The surface this binder covers is a patch of helices and neighbouring loops on a metallo-beta-lactamase domain-containing protein from Actinomycetes, with charged, polar and hydrophobic side chains lying close together. The binder is a helical miniprotein of 72 residues.

Target sequence: MRLTVLGGSGAWPTAVQACSGYLVEYDGFRLLLDPGYATLPRLLRHHTVDAVDAVLVSHGHPDHCADLNPLLRARGLSEDPPPPLPVYAPHGALDAVLALDRPGMLAAAYRLHGFDPGERFAIGPFTVATRLLPHFVPNAGIRLSTPGGVLAYTGDTGPSTDIPRLAEGADLFLSEATYVHRVPDDDAPYLLTAELAGRYAQQAGAARLLLTHLWPGTDATAAGEAAAGFFGRSIDVALPDLVVTTAS

Starting binder: NEEEELIEEEFYREADELLVLIAMGKDFEEAKKKLEEFMEKYKDYDNPEFKSVMEFIEDMFYDVLAEAEAEN

Backbone model:
């Protein structure tokens, strides 16, 4: 299993980094996790829009789904449109982004599969398990399993005993780390620190930790060091075009 | 059974609330009191996952407290 970071910026993009977006490949199947702000231009550095086989969205905040609109436009408005793109998201999460264009304009470009966090299903070669994790809106923590390994992705979440369950024995734990050391009071139920992400990676027995969702201006080196205080294995911070491969 | 599921739901709800309180990094006397009440309430349950969660929360509390004291 191979993960390519399209972006790891939290809340809004920068000149050099898109918001959340990760391309996960196994057995020739390409799954796009969260098409956040500016992830389409990053995807196009590696692949055409036809090369994406499915989309899986953690939650409906626009830094995780806004580029779904231009992705669907690039596919559906082309002279030779590919088949409808399967799109999986929590029920209602994509209502706003799918309403950007006039009704029906992009209807043939996608097929929406709504789910409730906690459901399990298959997407191509991936066995998908989801868990509801605490955020300002319903958020699906995502566990992708293949014969080639296991990837766990938090989406955006506050502290929860379900996080180490999601990440149990994962080859790659992709965790949000919005803050390095301290969470502001209003965000404490809904966002993590890099320290706590490191604690969860250690408790889960993850093989590798990839920190993501750092707000612009956050010190990535400090985030990695904070997590390393609690996690004794491999730690990376999400940067554009970073590739992580699980053993197989 | 239904009773065990209700106890488990209550345990994890209380654990999650305590995690949030600790993550705020303040009101340490209140957080410590709630931690001690939680530990006492569940101390006699023979469940390895409960014990693992309780240890995690306790370790986190004292680390957060130590970090806050070092900054002052």
């Amino acid at each position: 299993m191979r993960l390519t970071v399209l972006g790891g910026s939290g809340a809004w993009p920068t000149a050099v980094q898109a918001c959340s977006g990760y391309l996960v490949e196994y057995d020739g199947f390409r799954l796009l996790l969260d098409p956040g702000y500016a992830t389409l231009p990053r995807l196009l550095r590696h692949h055409t829009v036809d090369a994406v086989d499915a989309v899986l969205v953690s939650h409906g905040h626009p830094d995780h789904c806004a580029d779904l609109n231009p992705l669907l436009r690039a596919r559906g408005l082309s002279e030779d449109p590919p088949p409808p793109l399967p799109v999986y998201a929590p029920h209602g999460a994509l209502d706003a982004v799918l309403a950007l264009d006039r009704p029906g304009m992009l209807a043939a470009a996608y097929r929406l599969h709504g789910f409730d966090p906690g459901e399990r299903f298959a997407i191509g070669p991936f066995t998908v398990a989801t868990r509801l994790l605490p955020h300002f809106v319903p958020n699906a923590g995502i566990r992708l399993s293949t014969p080639g390994g296991v990837l766990a992705y938090t989406g955006d979440t506050g502290p929860s005993t379900d996080i180490p369950r999601l990440a149990e024995g994962a080859d790659l734990f992709l965790s949000e780390a919005t803050y390095v050391h301290r969470v502001p009071d209003d965000d404490a139920p809904y966002l993590l620190t890099a320290e706590l992400a490191g604690r969860y990676a250690q408790q889960a027995g993850a093989a590798r930790l990839l920190l993501t969702h750092l707000w612009p201006g956050t010190d990535a080196t400090a985030a990695g060091e904070a997590a390393a205080g609690f996690f004794g294995r491999s730690i990376d911070v999400a940067l554009p075009d970073l590739v992580v491969t699980t053993a197989s | 059974n239904e009773e065990e599921e209700l106890i488990e739901e209550e345990f994890y709800r209380e654990a999650d609330e305590l995690l949030v309180l600790i993550a705020m990094g303040k009101d340490f006397e209140e957080a410590k009191k709630k931690l001690e009440e939680f530990m006492e309430k569940y101390k006699d349950y023979d469940n390895p996952e409960f014990k693992s969660v309780m240890e995690f929360i306790e370790d986190m509390f004292y680390d957060v407290l130590a970090e806050a004291e070092a900054e002052n």

Every structure and outcome here comes from computer prediction, and none has been confirmed by experiment. Each step alters the running best, which at first is the starting binder.

What happens to predicted binding in the D63V variant? It goes down. Asp63, on the binder's third helix, lies against the target's Arg199 and forms a salt bridge with it. Valine has no charge to offer the arginine and meets the target's Phe230 instead. That hydrophobic contact appears to be poor compensation, and Asp63 stays.

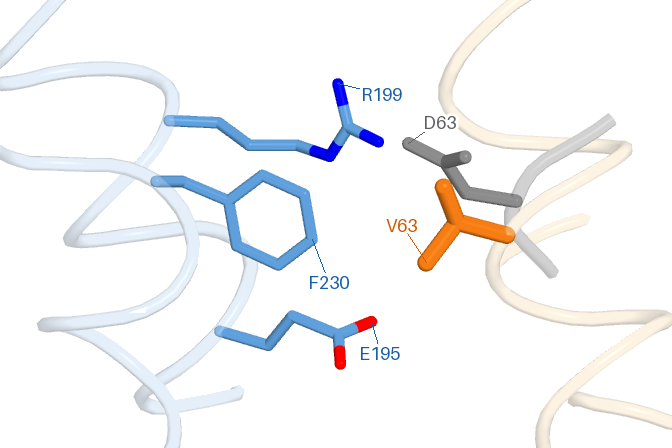
D63V beside the target's Glu195, Arg199 and Phe230, with the old side chain in gray, the new one in orange and target residues in blue. Here and below, any dashes link polar atoms that lie close in one sampled model; the text counts only contacts that most of the models share.

How does the variant with M24K and V53T stack up against the running best? It is ahead on predicted binding. On the binder's first helix, Met24 rests against the target's Asp185, and lysine keeps that contact while also reaching Ala188. On the third helix, Thr53 only grazes the target's Thr161, where valine sat more snugly. A positive side chain plausibly suits the neighbourhood of an aspartate, but neither substitution is tested alone, so the credit cannot be assigned. Both enter the running best.

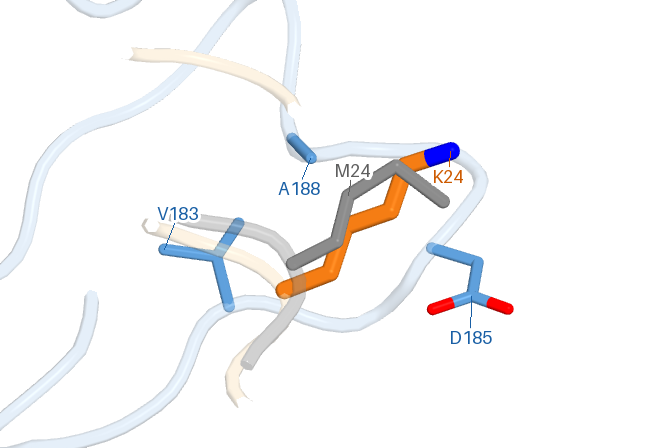
M24K with the target's Val183, Asp185 and Ala188.

Is E49M predicted to strengthen or weaken binding? Neither; it stays about the same. Glu49, on the binder's third helix, forms a salt bridge with the target's Arg165, while methionine finds no lasting partner. Elsewhere, the binder's Leu19 picks up contact with the target's Ser160. The bridge seems dispensable, but with nothing gained overall, Glu49 is kept.

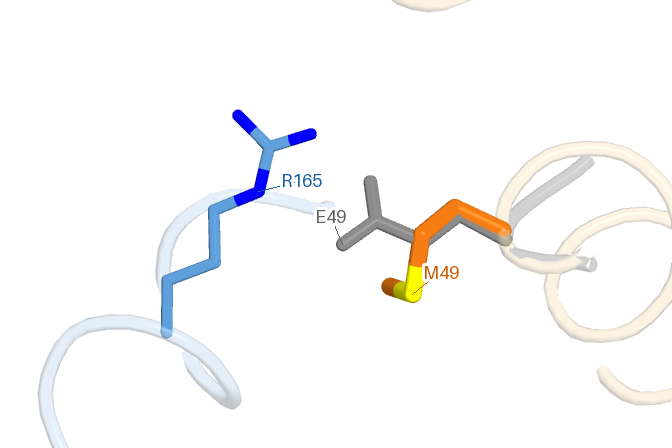
E49M with the target's Arg165.

Does E67I hurt or help predicted binding? It hurts. The binder's Glu67, on the third helix, sits near the target's Glu195, so removing a like charge might look attractive. Yet isoleucine merely brushes His181 and Glu195, and the binder's Asp63 shifts its packing from Arg199 to Phe230. That disturbance may outweigh any relief from repulsion, and the substitution is dropped.

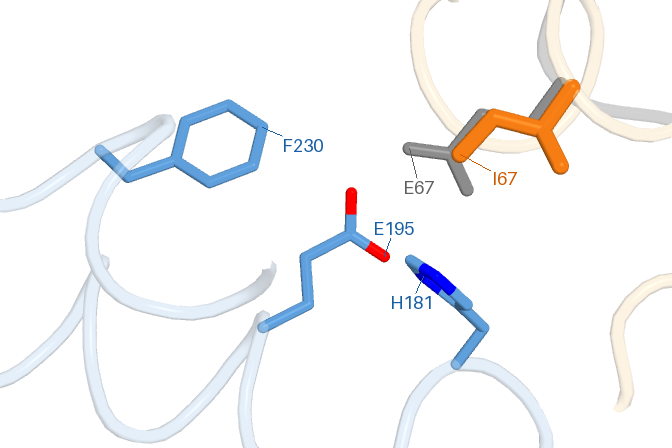
E67I among the target's His181, Glu195 and Phe230.

What is expected to happen to binding with V20W? It falls sharply. Val20, on the binder's first helix, nestles against the target's Pro159, Ala188 and Pro189. Tryptophan keeps the prolines, reaches Pro134 and hydrogen bonds to the backbone of Pro159, but loses Ala188. Other contacts rearrange too: some form, while the binder's Lys24 leaves Ala188 and its Glu71 loses a salt bridge to Arg182. The large ring probably forces the binder to sit differently, and valine stays.

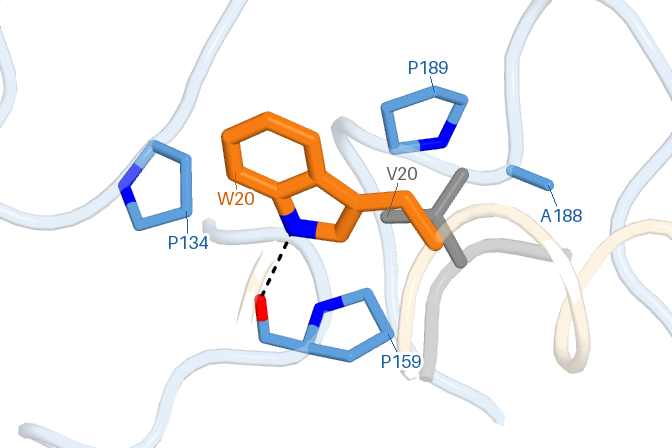
V20W with the target's Pro134, Pro159, Ala188 and Pro189.

How does D16M compare with the running best on predicted binding? It is far behind. Asp16, on the binder's first helix, touches the target's Ser160 and hydrogen bonds to both the backbone and the side chain of Thr161. With methionine, the binder can no longer be placed on the target with confidence. A greasy side chain cannot reproduce those bonds, which suggests they anchor the complex. Asp16 remains.

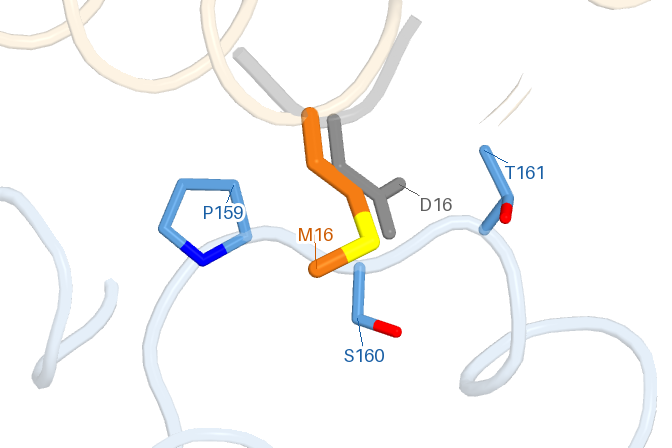
D16M near the target's Pro159, Ser160 and Thr161.

Is E49D predicted to strengthen or weaken binding? It makes little difference. Aspartate keeps the negative charge but is shorter, and the salt bridge to the target's Arg165 disappears with nothing in its place. Together with the methionine result, this suggests that the binder's position 49 contributes little. The running best is unchanged.

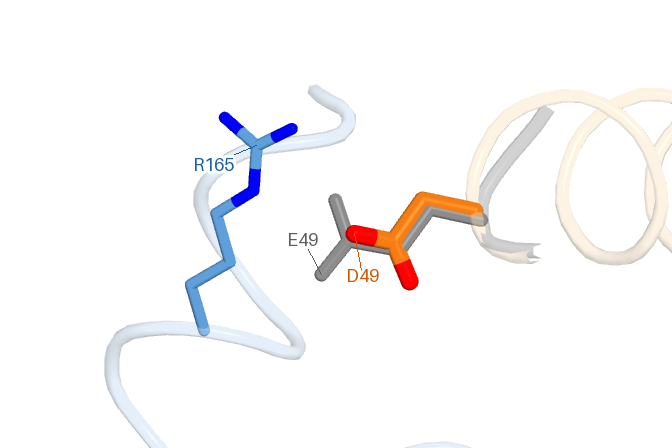
E49D with the target's Arg165.

Do G25W and E71Y together hurt or help predicted binding? They hurt. Gly25, in the loop after the binder's first helix, hardly reaches the target's Arg182. Tryptophan lies against both His181 and Arg182 and hydrogen bonds to the His181 backbone. Near the end of the third helix, however, Tyr71 gives up the glutamate's salt bridge to Arg182 and makes no stable contact. The lost bridge, the bulky ring or both could be responsible, and neither substitution is kept.

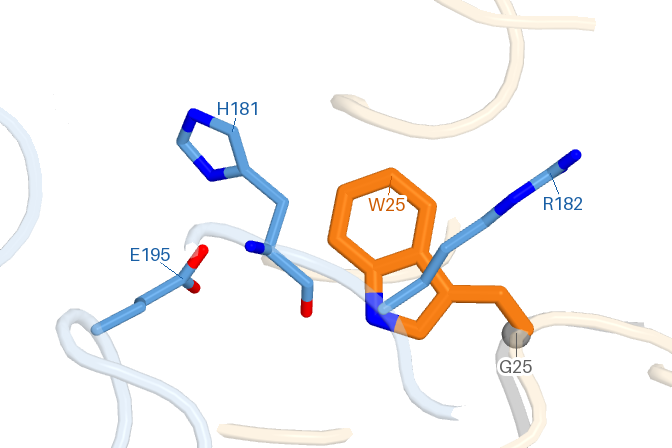
G25W with the target's His181, Arg182 and Glu195.

What happens to modelled binding in the D59Y variant? It drops steeply. On the binder's third helix, aspartate and tyrosine alike only skim the target's Arg199. The visible change is nearby, where the binder's Phe56 loses contact with the target's Leu196. Tyrosine's bulk may unsettle that packing, though the contacts do not fully explain so large a loss. Asp59 stays.

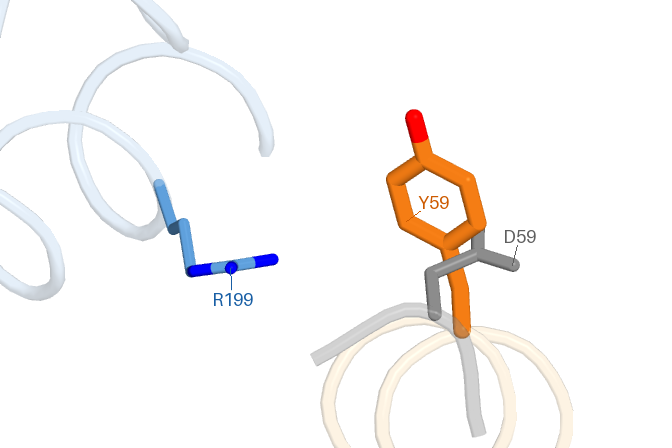
D59Y beside the target's Arg199.

How does D59E stack up against the running best? Predicted binding is roughly level. Glutamate makes the same faint contact with the target's Arg199 as aspartate. The position seems to tolerate a slightly longer acid where it does not tolerate an uncharged ring, but there is no gain to carry forward.

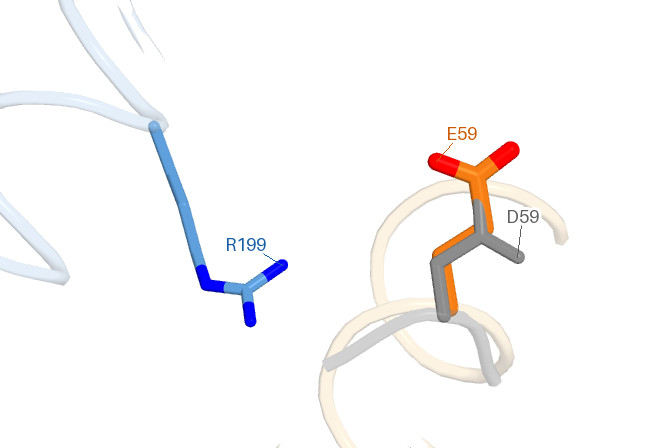
D59E beside the target's Arg199.

Is G25K predicted to strengthen or weaken binding? It is predicted to strengthen it. Where the binder's glycine offers almost nothing, lysine lies along the target's Arg182, hydrogen bonds to the His181 backbone and forms a salt bridge with Glu195. Tryptophan also reached His181 and Arg182, so the charge pairing may be lysine's advantage, although this variant also retains Glu71. Lys25 joins the running best.

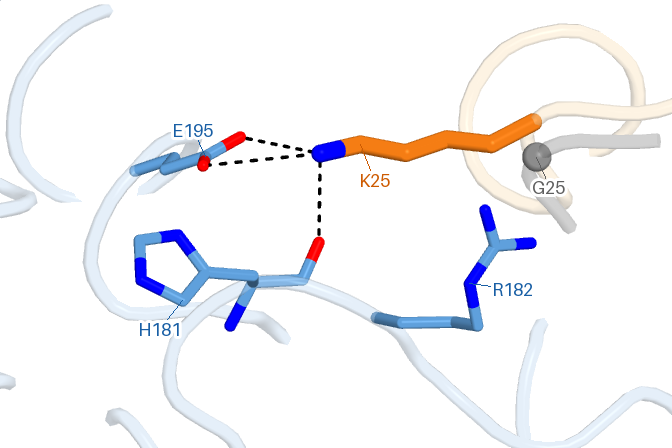
G25K with the target's His181, Arg182 and Glu195.

Does K32E hurt or help predicted binding? It does neither. Position 32 is on the binder's second helix, and neither lysine nor glutamate holds any contact with the target. The charge reversal is probably too far from the interface to matter, and Lys32 stays.

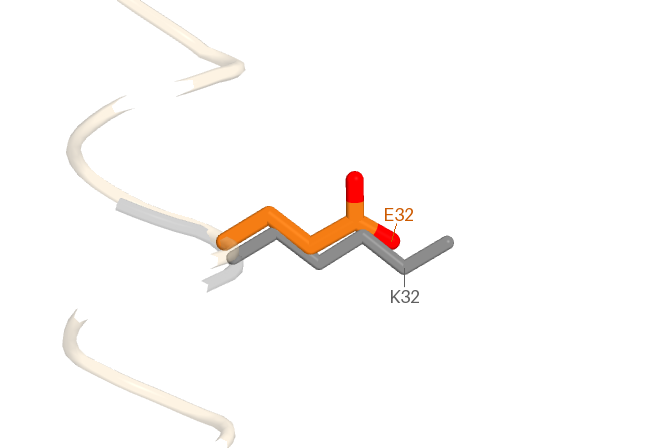
K32E, with no target residue close enough to be drawn.

What happens to predicted binding with K26R and F56N? It goes down a long way. In the binder's loop, Arg26 preserves the lysine's salt bridge to the target's Asp185. On the third helix, Phe56 fits against the target's Leu196, Arg199, Tyr200 and Gln203, and the small, polar asparagine loses all of them. The binder's Glu49 bridge and Asp63 packing also go, despite new contacts from Asp16 and Leu19. Losing the ring is the likelier cause, though the substitutions are not tested separately. Both are discarded.

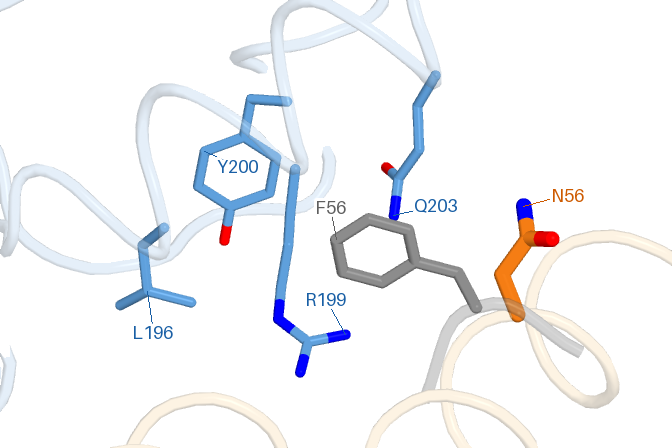
F56N with the target's Leu196, Arg199, Tyr200 and Gln203.

How does D16H fare against the running best? It is far behind on predicted binding. Histidine touches the target's Pro134 and hydrogen bonds to the Pro159 backbone, and the binder's Leu19 also meets Pro159, but the aspartate's hold on Ser160 and Thr161 is gone. As with methionine, losing the bonds to Thr161 seems costly, and a bond elsewhere does not make up for it. Asp16 is retained.

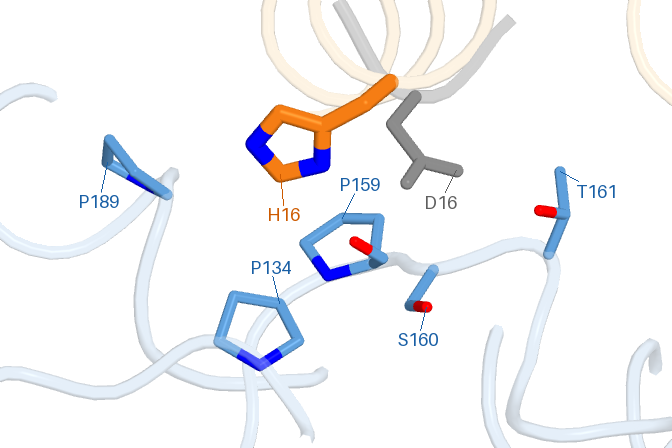
D16H among the target's Pro134, Pro159, Ser160, Thr161 and Pro189.

Is Y12D predicted to strengthen or weaken binding? It comes out stronger in the prediction. Tyr12, on the binder's first helix, leans on the target's Thr161 and Arg165 and hydrogen bonds to the arginine. Aspartate instead hydrogen bonds to Thr161 and forms a salt bridge with Arg165, while the binder's Leu19 gains contact with Pro159. A compact acid appears to match this polar, positive spot better than a ring does, and Asp12 is carried forward.

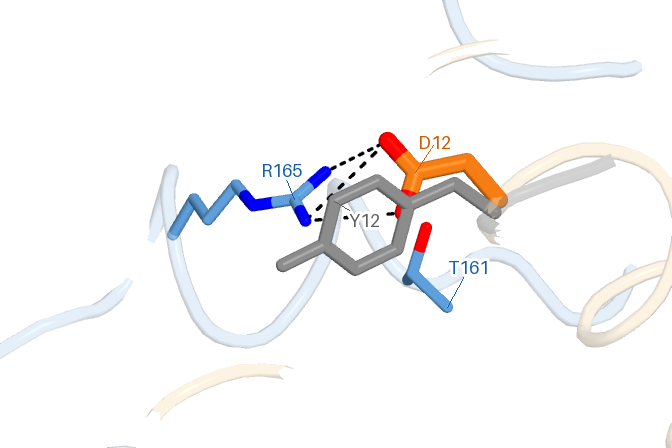
Y12D with the target's Thr161 and Arg165.

The best design overall carries Y12D, M24K, G25K and V53T. It is predicted to bind far better than the starting binder, with a confidently modelled interface.

Final binder: NEEEELIEEEFDREADELLVLIAKKKDFEEAKKKLEEFMEKYKDYDNPEFKSTMEFIEDMFYDVLAEAEAEN

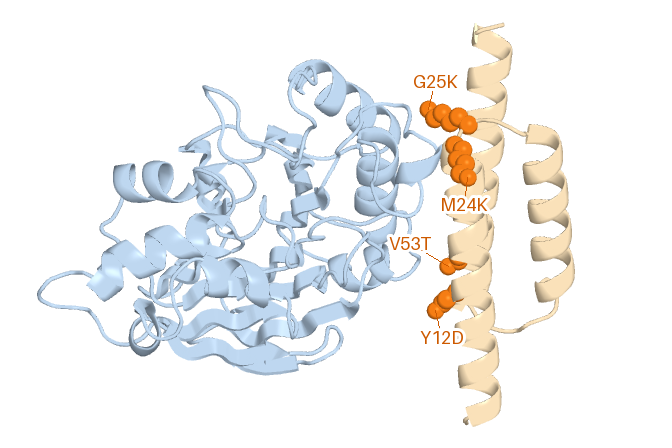
The whole final complex, with the target in pale blue, the binder in pale orange and the side chains that differ from the start as orange spheres.

So what does this target want from a binder? On the first helix, the predictions favor short acids at positions 12 and 16, facing the target's Arg165 and Thr161, and a small hydrophobic side chain at 20, against Pro159, Ala188 and Pro189. They favor lysine at 25 to reach the target's Glu195. Lysines at 24 and 26 sit by Asp185, though their individual worth is untested. On the third helix, the favored design keeps an aromatic ring at 56, with Met60 alongside, over the target's Leu196 and Arg199, and an acid at 63 paired with Arg199. It also keeps acids at 59, 67 and 71, while positions 32 and 49 accept the changes tried.

The predictions argue against replacing Asp16, putting bulky rings at 20 or 59, and trading the acids at 63 or 67 for hydrophobic side chains. Giving up Phe56 or Glu71 also looks risky, although each is changed only alongside another substitution.